# Nanobody mutations against a Serrasalmidae CARD domain-containing protein

Target, a CARD domain-containing protein from Serrasalmidae (possibly a single domain): MVSYLISCCLQSKVFAPKNFVDSIRDQLIQRVSLVMPLADVLKSKEMLQKEAYAIIKAEKTPQDKMRALYDALDTEGRAAKAAFYEALKDQNPHLVKELVNGKIMRNWGQDSACYRKQMLK

Starting nanobody (VHH): QVQLQESGGGLEQPGGSLRLSCATSGVISDLALIGWYRQAPGKQRELVATFSYDGKTKYADFVEGRFTISRDNAKNTVYLQMNGLRPEDTAVYYCHAMKTDLDTLEPLQYWGQGTQVTVSS

Predicted starting complex, target first:
Amino acid sequence: MVSYLISCCLQSKVFAPKNFVDSIRDQLIQRVSLVMPLADVLKSKEMLQKEAYAIIKAEKTPQDKMRALYDALDTEGRAAKAAFYEALKDQNPHLVKELVNGKIMRNWGQDSACYRKQMLK
Amino acid sequence: QVQLQESGGGLEQPGGSLRLSCATSGVISDLALIGWYRQAPGKQRELVATFSYDGKTKYADFVEGRFTISRDNAKNTVYLQMNGLRPEDTAVYYCHAMKTDLDTLEPLQYWGQGTQVTVSS
């Protein structure tokens, strides 16, 4: 049996966690119920300012907490988003698997011509 | 690593039926996608049918309702029921699976060795 790695238009060689984190914002707002444990990890890694943490904590719904968390992530940048992805994977593993598979499957179905070219070798 | 082993190919008459099986060494629910491709001599390998992680199926246009993909999660096996066989269905049929590495966010692809389907006139 031969396994192949695809680095064509379906997926970059290394999919940056920032790009993935940005792409799933609306899904996380609707589907993550426990936001503060994620914020706690970011704070402990010094990836989240004290004021931003307080704003997130003060929000009354998980949805608004997640919106405030994303505002903070957008301010902090790439390293914070990578740390957020690791925390998300640790705390919400089934959700992460589903969302990753969804992104890859969408691109796979739309770019079959790119895939077919790799198979012709 | 995911290992794929096809069976069920053979010689059939036009209008006949065959059922292909693909046994997987991994858990089917962990895959982003599993399905069937075919390659006739001198032609490009082409999609036949897929079963994605969310339970959706997709068929190539040439299938025209004649083939049905299904799975048995307990046996980690996917099937292709092929009815109304035509001489142009003659090809090597390959089981294909895709899995996502959650650490690298890269798709990994796996292929079986193929099973010959021959439809005579």

The site was mostly helical, combining hydrophobic and aromatic target residues (F15, F20, Y85, V100, I104, M105, W108) with polar and charged ones (K89, K97, E98, N101). All three nanobody CDRs contacted it. Numbering is sequential along each chain, not an antibody scheme.

All structures and binding effects here were computational predictions, not measurements. Each variant was built on and compared with the template, the best binder up to that point.

## 1. T104F, L105G

This pair was predicted to be strongly damaging, and the variant could not be placed reliably on the target. Binder T104 had only grazed target F15, whereas L105 in CDR3 had nestled against target F15, F20, Y85 and V100. Losing that leucine was the likelier cause, though it was not isolated.

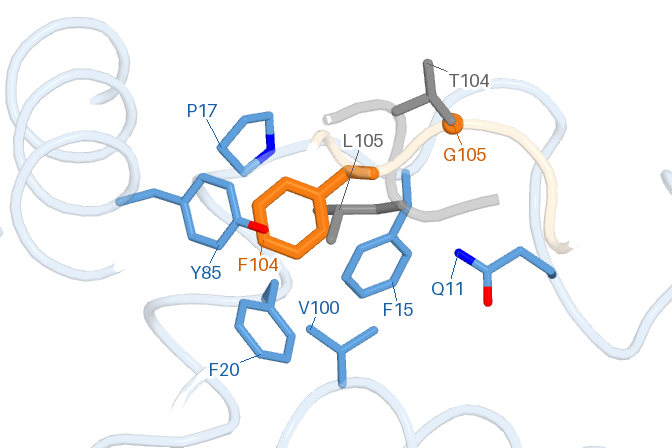
L105G and T104F overlaid on the template pose, with old side chains gray, new ones orange and target residues, including F15, F20 and Y85, blue. Only one of the repeated predictions is pictured each time, with dashes for its possible hydrogen bonds; the description keeps to bonds found in a majority of the models.

## 2. T104V, Y110F

These CDR3 mutations were predicted to diminish binding. Binder position 104 still only brushed target F15, and position 110 had no stable contact either way. In CDR1, A32 lost target M105 while L33 gained target W108. The contacts did not clearly explain the decline.

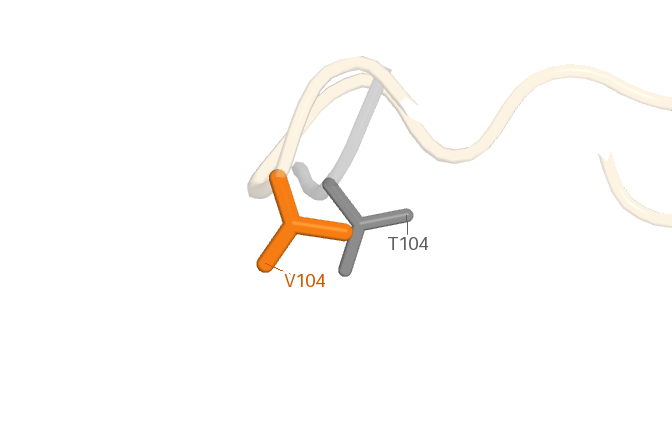
T104V, with no target residue near enough to show.

## 3. M98E, T100V, P107T

The prediction for this CDR3 combination was deleterious. Binder E98 lost methionine's packing against target W108, V100 lost threonine's hydrogen bond to target N101, and T107 made only glancing contacts where proline had rested on target I104. The pose shifted, and binder Y53 left target G102 and M105. Polar side chains probably suited the I104/W108 surface poorly.

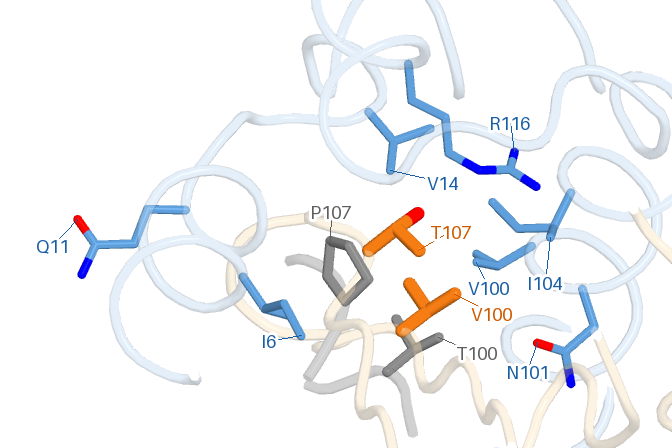
T100V and P107T near target V100, N101 and I104.

## 4. S52Y, T100V, D103N

Together these were predicted to be beneficial, and the variant became the template. In CDR2, Y52 lay against target M105, which serine had scarcely reached. Binder V100 kept target V100 and I104 without the bond to N101, and binder N103 replaced a salt bridge to target K89 with a hydrogen bond. As the pose shifted, CDR1 moved from target M105 to I104 and W108. Added hydrophobic packing plausibly helped, but no single mutation could be credited.

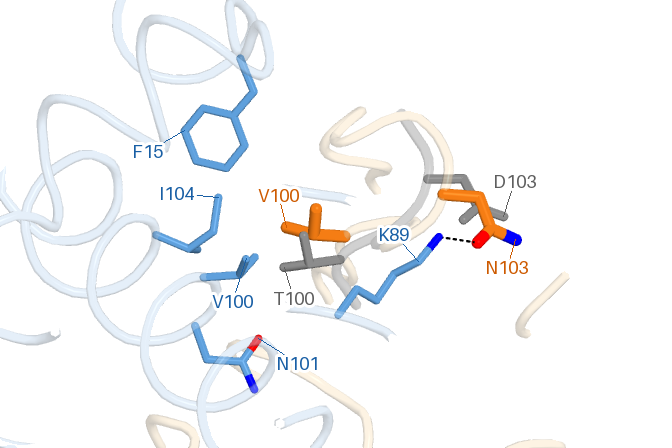
T100V and D103N with target F15, K89, V100, N101 and I104.

## 5. Y52A, Y53F, D54G

Changing these three CDR2 residues was predicted to be damaging. Binder A52 still met target M105, but with a much smaller side chain, and G54 lost aspartate's faint contact there. In a shifted pose, binder F53 gave up target G102 and M105 and reached K97. Thinner coverage of M105 may have been the cost.

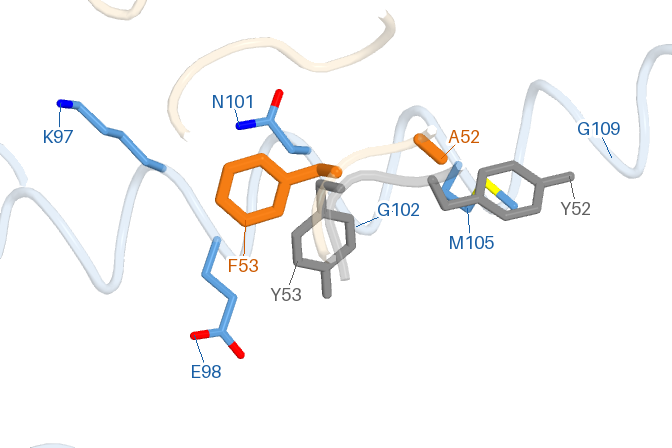
Y53F and Y52A beside target K97, E98, N101, G102 and M105.

## 6. L33Q, L102R, N103P

This variant was predicted to diminish binding sharply, and no dependable pose emerged. Binder L33 had touched target W108. Binder L102 had packed against target K97 and V100, its backbone bonding to Y85, and binder N103 had bonded to target K89. Possible causes included lost hydrophobic contact, an arginine near two lysines, and proline constraining the loop.

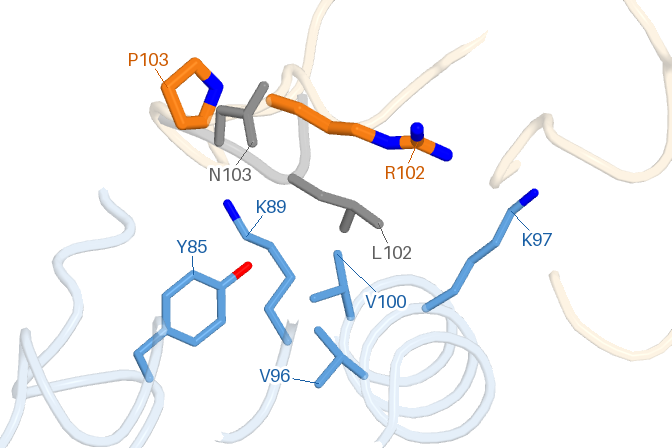
L102R and N103P superimposed on the template pose, near target Y85, K89, K97 and V100.

## 7. Y52H, Y53H

Two histidines in CDR2 were predicted to be deleterious. Both contacted target M105, and binder H53 bonded to the backbone of target G102 while losing E98. CDR3 gained contacts, but framework W111 lost target M119. The smaller, more polar rings may have covered this helix less well.

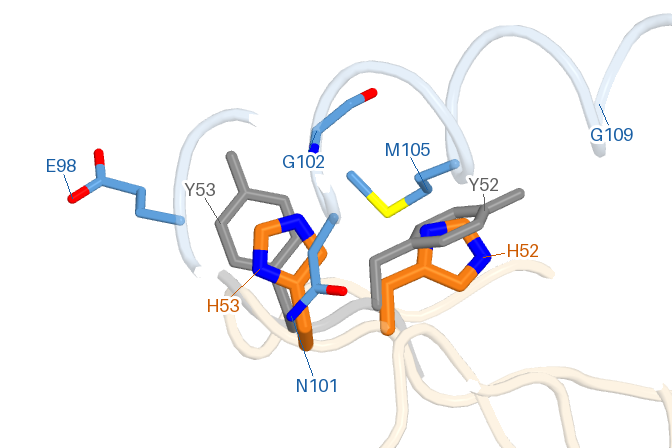
Y53H and Y52H facing target E98, N101, G102 and M105.

## 8. L31I, Y52A, Y53F

Predicted binding diminished with these mutations. The pose shifted, binder I31 lost leucine's light touch on target N101, and binder F53 no longer reached target E98, though binder A52 stayed on target M105. Together with variants 5 and 7, this suggested a preference for the tyrosine pair, without showing which mattered more.

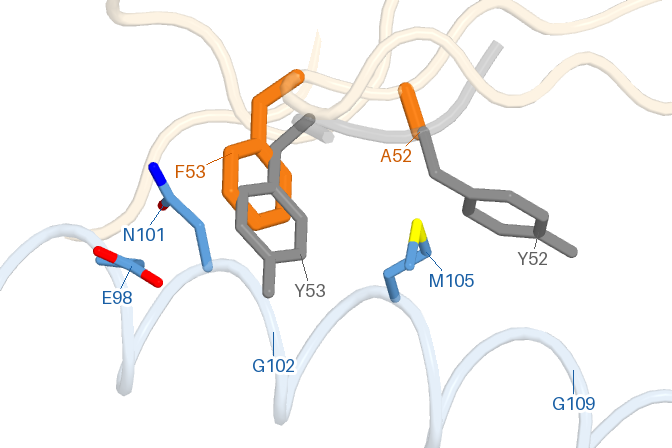
Y53F and Y52A with target E98, N101, G102 and M105.

## 9. M98V, P107I

This CDR3 pair was predicted to boost binding and was carried forward. Binder V98 retained target W108 but released I104. Where proline had merely skimmed target I104, binder I107 packed against target K13, F15 and I104. In the shifted pose, binder I107 and L105 formed backbone-to-backbone hydrogen bonds with target K13 and F15, respectively. Isoleucine offers more reach than proline and a free backbone NH, either of which could have contributed.

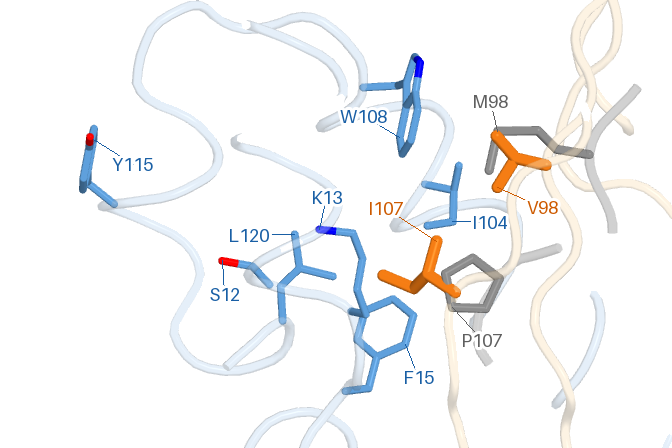
P107I and M98V among target K13, F15, I104 and W108.

## 10. L33V, L105I

These substitutions were predicted to be severely deleterious. Binder V33 kept target W108. Binder I105 exchanged target P17 for F20 and lost the backbone bond to F15, and binder V100 also left F15 as the pose moved. Branching close to the backbone may have fitted poorly at either position, despite the similar hydrophobicity.

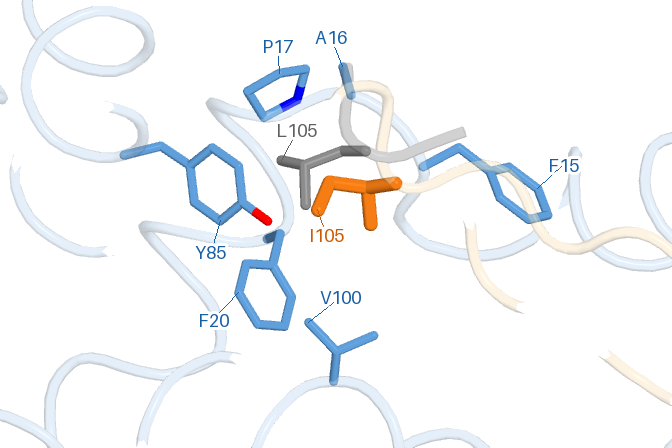
L105I against target F15, P17, F20 and Y85.

## 11. N103F, E106Q

These CDR3 mutations were predicted to be advantageous, giving a new template. Locally, contacts faded: binder F103 lost the hydrogen bond to target K89, and binder Q106 left target V14 and barely reached Q11. The backbone bonds gained in variant 9 also disappeared. However, the shifted pose brought binder L33 and V98 onto target I104 and let binder K58 form a salt bridge with target D111, so the benefit may have been indirect.

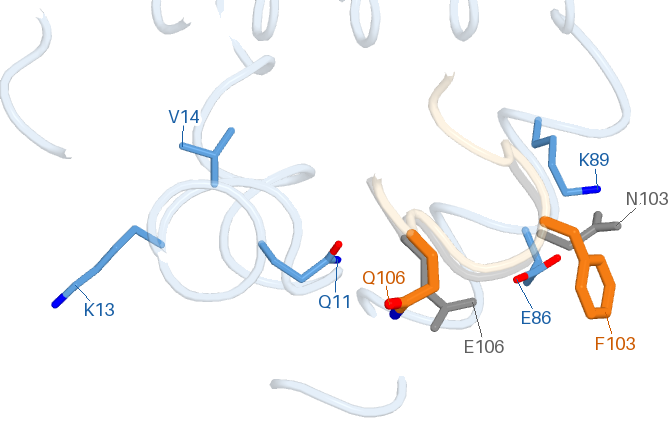
N103F and E106Q near target Q11, V14, E86 and K89.

## 12. Y52F, V100G

A strongly damaging effect was predicted. Binder F52 kept target M105 and added W108, but G100 scarcely met the target, where valine had packed against target F15, V100 and I104. The pose shifted, breaking the K58 salt bridge and a hydrogen bond from framework Y37 to target W108. Glycine probably left a cavity and loosened CDR3.

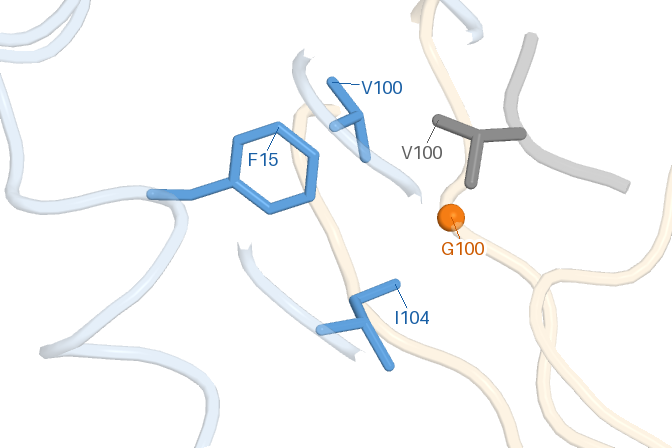
V100G opposite target F15, V100 and I104.

## 13. L33F, L105M

Binding was predicted to diminish greatly. Binder F33 added target M105, but binder M105 lost target P17, F20 and a backbone bond to Q11. The Y37 and K58 bonds again broke in a shifted pose. Flexible methionine may have filled the aromatic patch less well, or the bulky phenylalanine may have displaced the binder.

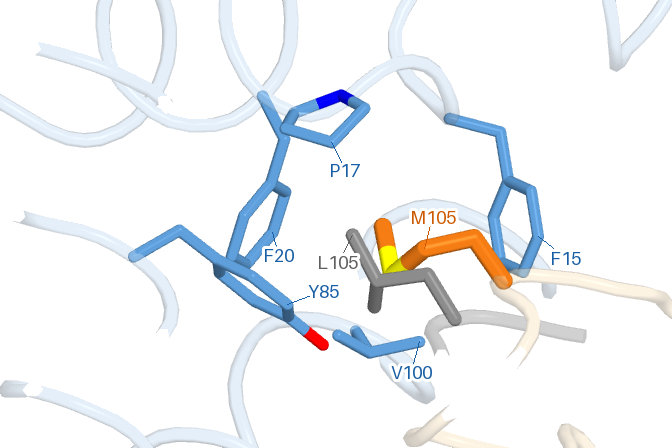
L105M with target F15, P17, F20 and Y85.

## 14. V98L, L105Q

This combination was predicted to be highly deleterious. Binder L98 lost target I104, and binder Q105 kept the backbone bond to target Q11 but lost P17 and F20. The pose shifted and the K58 salt bridge vanished. A polar amide was probably a poor match for the aromatic patch.

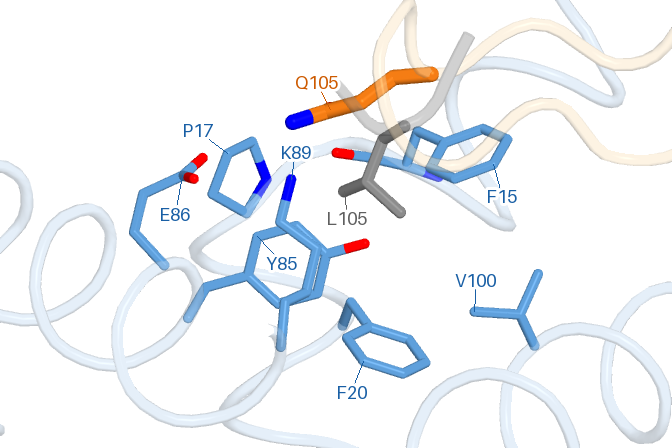
L105Q beside target F15, P17, F20 and Y85.

## 15. L33H, V98I

The prediction here was severely damaging. Both binder positions stayed on target W108 but lost I104, with H33 touching target M105 instead. As the pose shifted, binder V100 left target F15 and K58 lost its salt bridge. The template's leucine and valine apparently spanned I104 and W108 better.

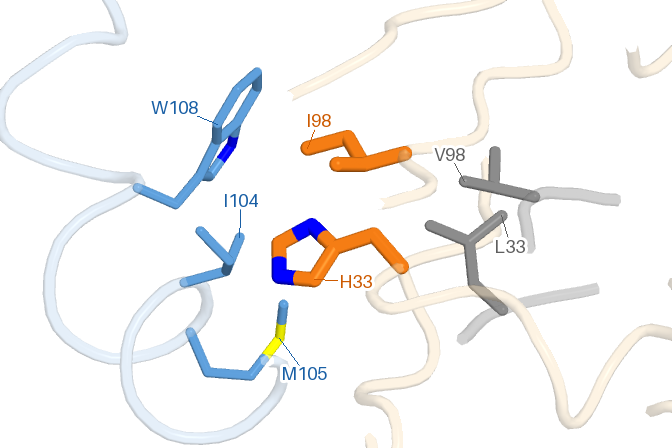
L33H and V98I around target I104, M105 and W108.

## 16. L31N, Y52R, Y53P

These mutations were predicted to diminish binding markedly, and the binder adopted a different pose. Binder N31 and R52 formed hydrogen bonds to target Y85 and N101, respectively, while binder P53 touched only N101. The new bonds seemingly did not replace the tyrosines' broad packing across target E98, G102 and M105.

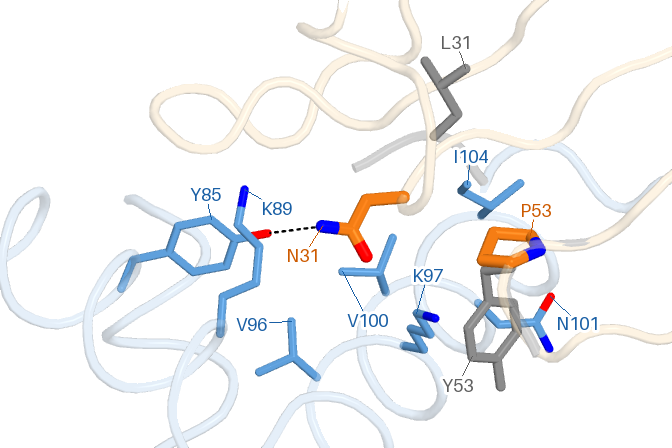
Y53P and L31N, with the template overlaid on the new pose, near target Y85, V100 and N101.

## Final design

Variant 11 was best overall, with far better predicted binding than the start and a confidently modelled interface. It carried S52Y, M98V, T100V, D103F, E106Q and P107I.

Final sequence: QVQLQESGGGLEQPGGSLRLSCATSGVISDLALIGWYRQAPGKQRELVATFYYDGKTKYADFVEGRFTISRDNAKNTVYLQMNGLRPEDTAVYYCHAVKVDLFTLQILQYWGQGTQVTVSS

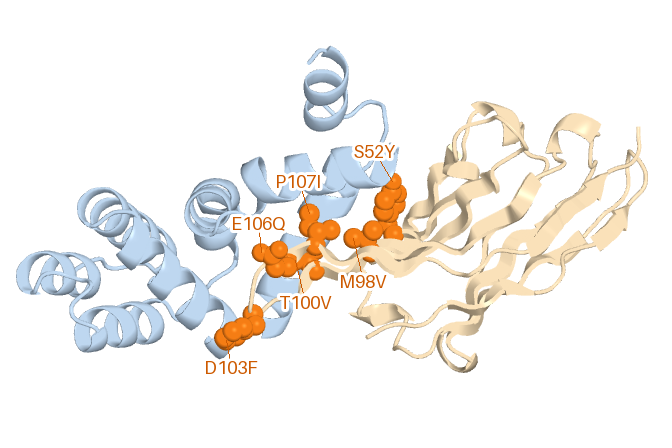
The final complex, with the target pale blue, the binder pale orange and side chains changed from the start as orange spheres.

## What this target wants

The predictions favored aliphatic CDR3 side chains on the target's hydrophobic surface: binder L105 on target F15, P17, F20 and Y85, binder V100 and I107 on target F15 and I104, and binder L102 against target K97 and V100. They also favored binder L33 and V98 across target I104 and W108, and tyrosines at binder 52 and 53 over target M105. Salt bridges from binder D30 and K58 to target K97 and D111 accompanied this packing, while binder positions 103 and 106 needed no charge.

Variants with glycine at binder 100 or 105, polar replacements at 33, 98, 102 or 105, or both tyrosines replaced were disfavored. Every variant altering L33 or L105 fared far worse, even with hydrophobic substitutes, suggesting that shape mattered too. Because mutations always came in groups, these preferences for individual positions remain inferences.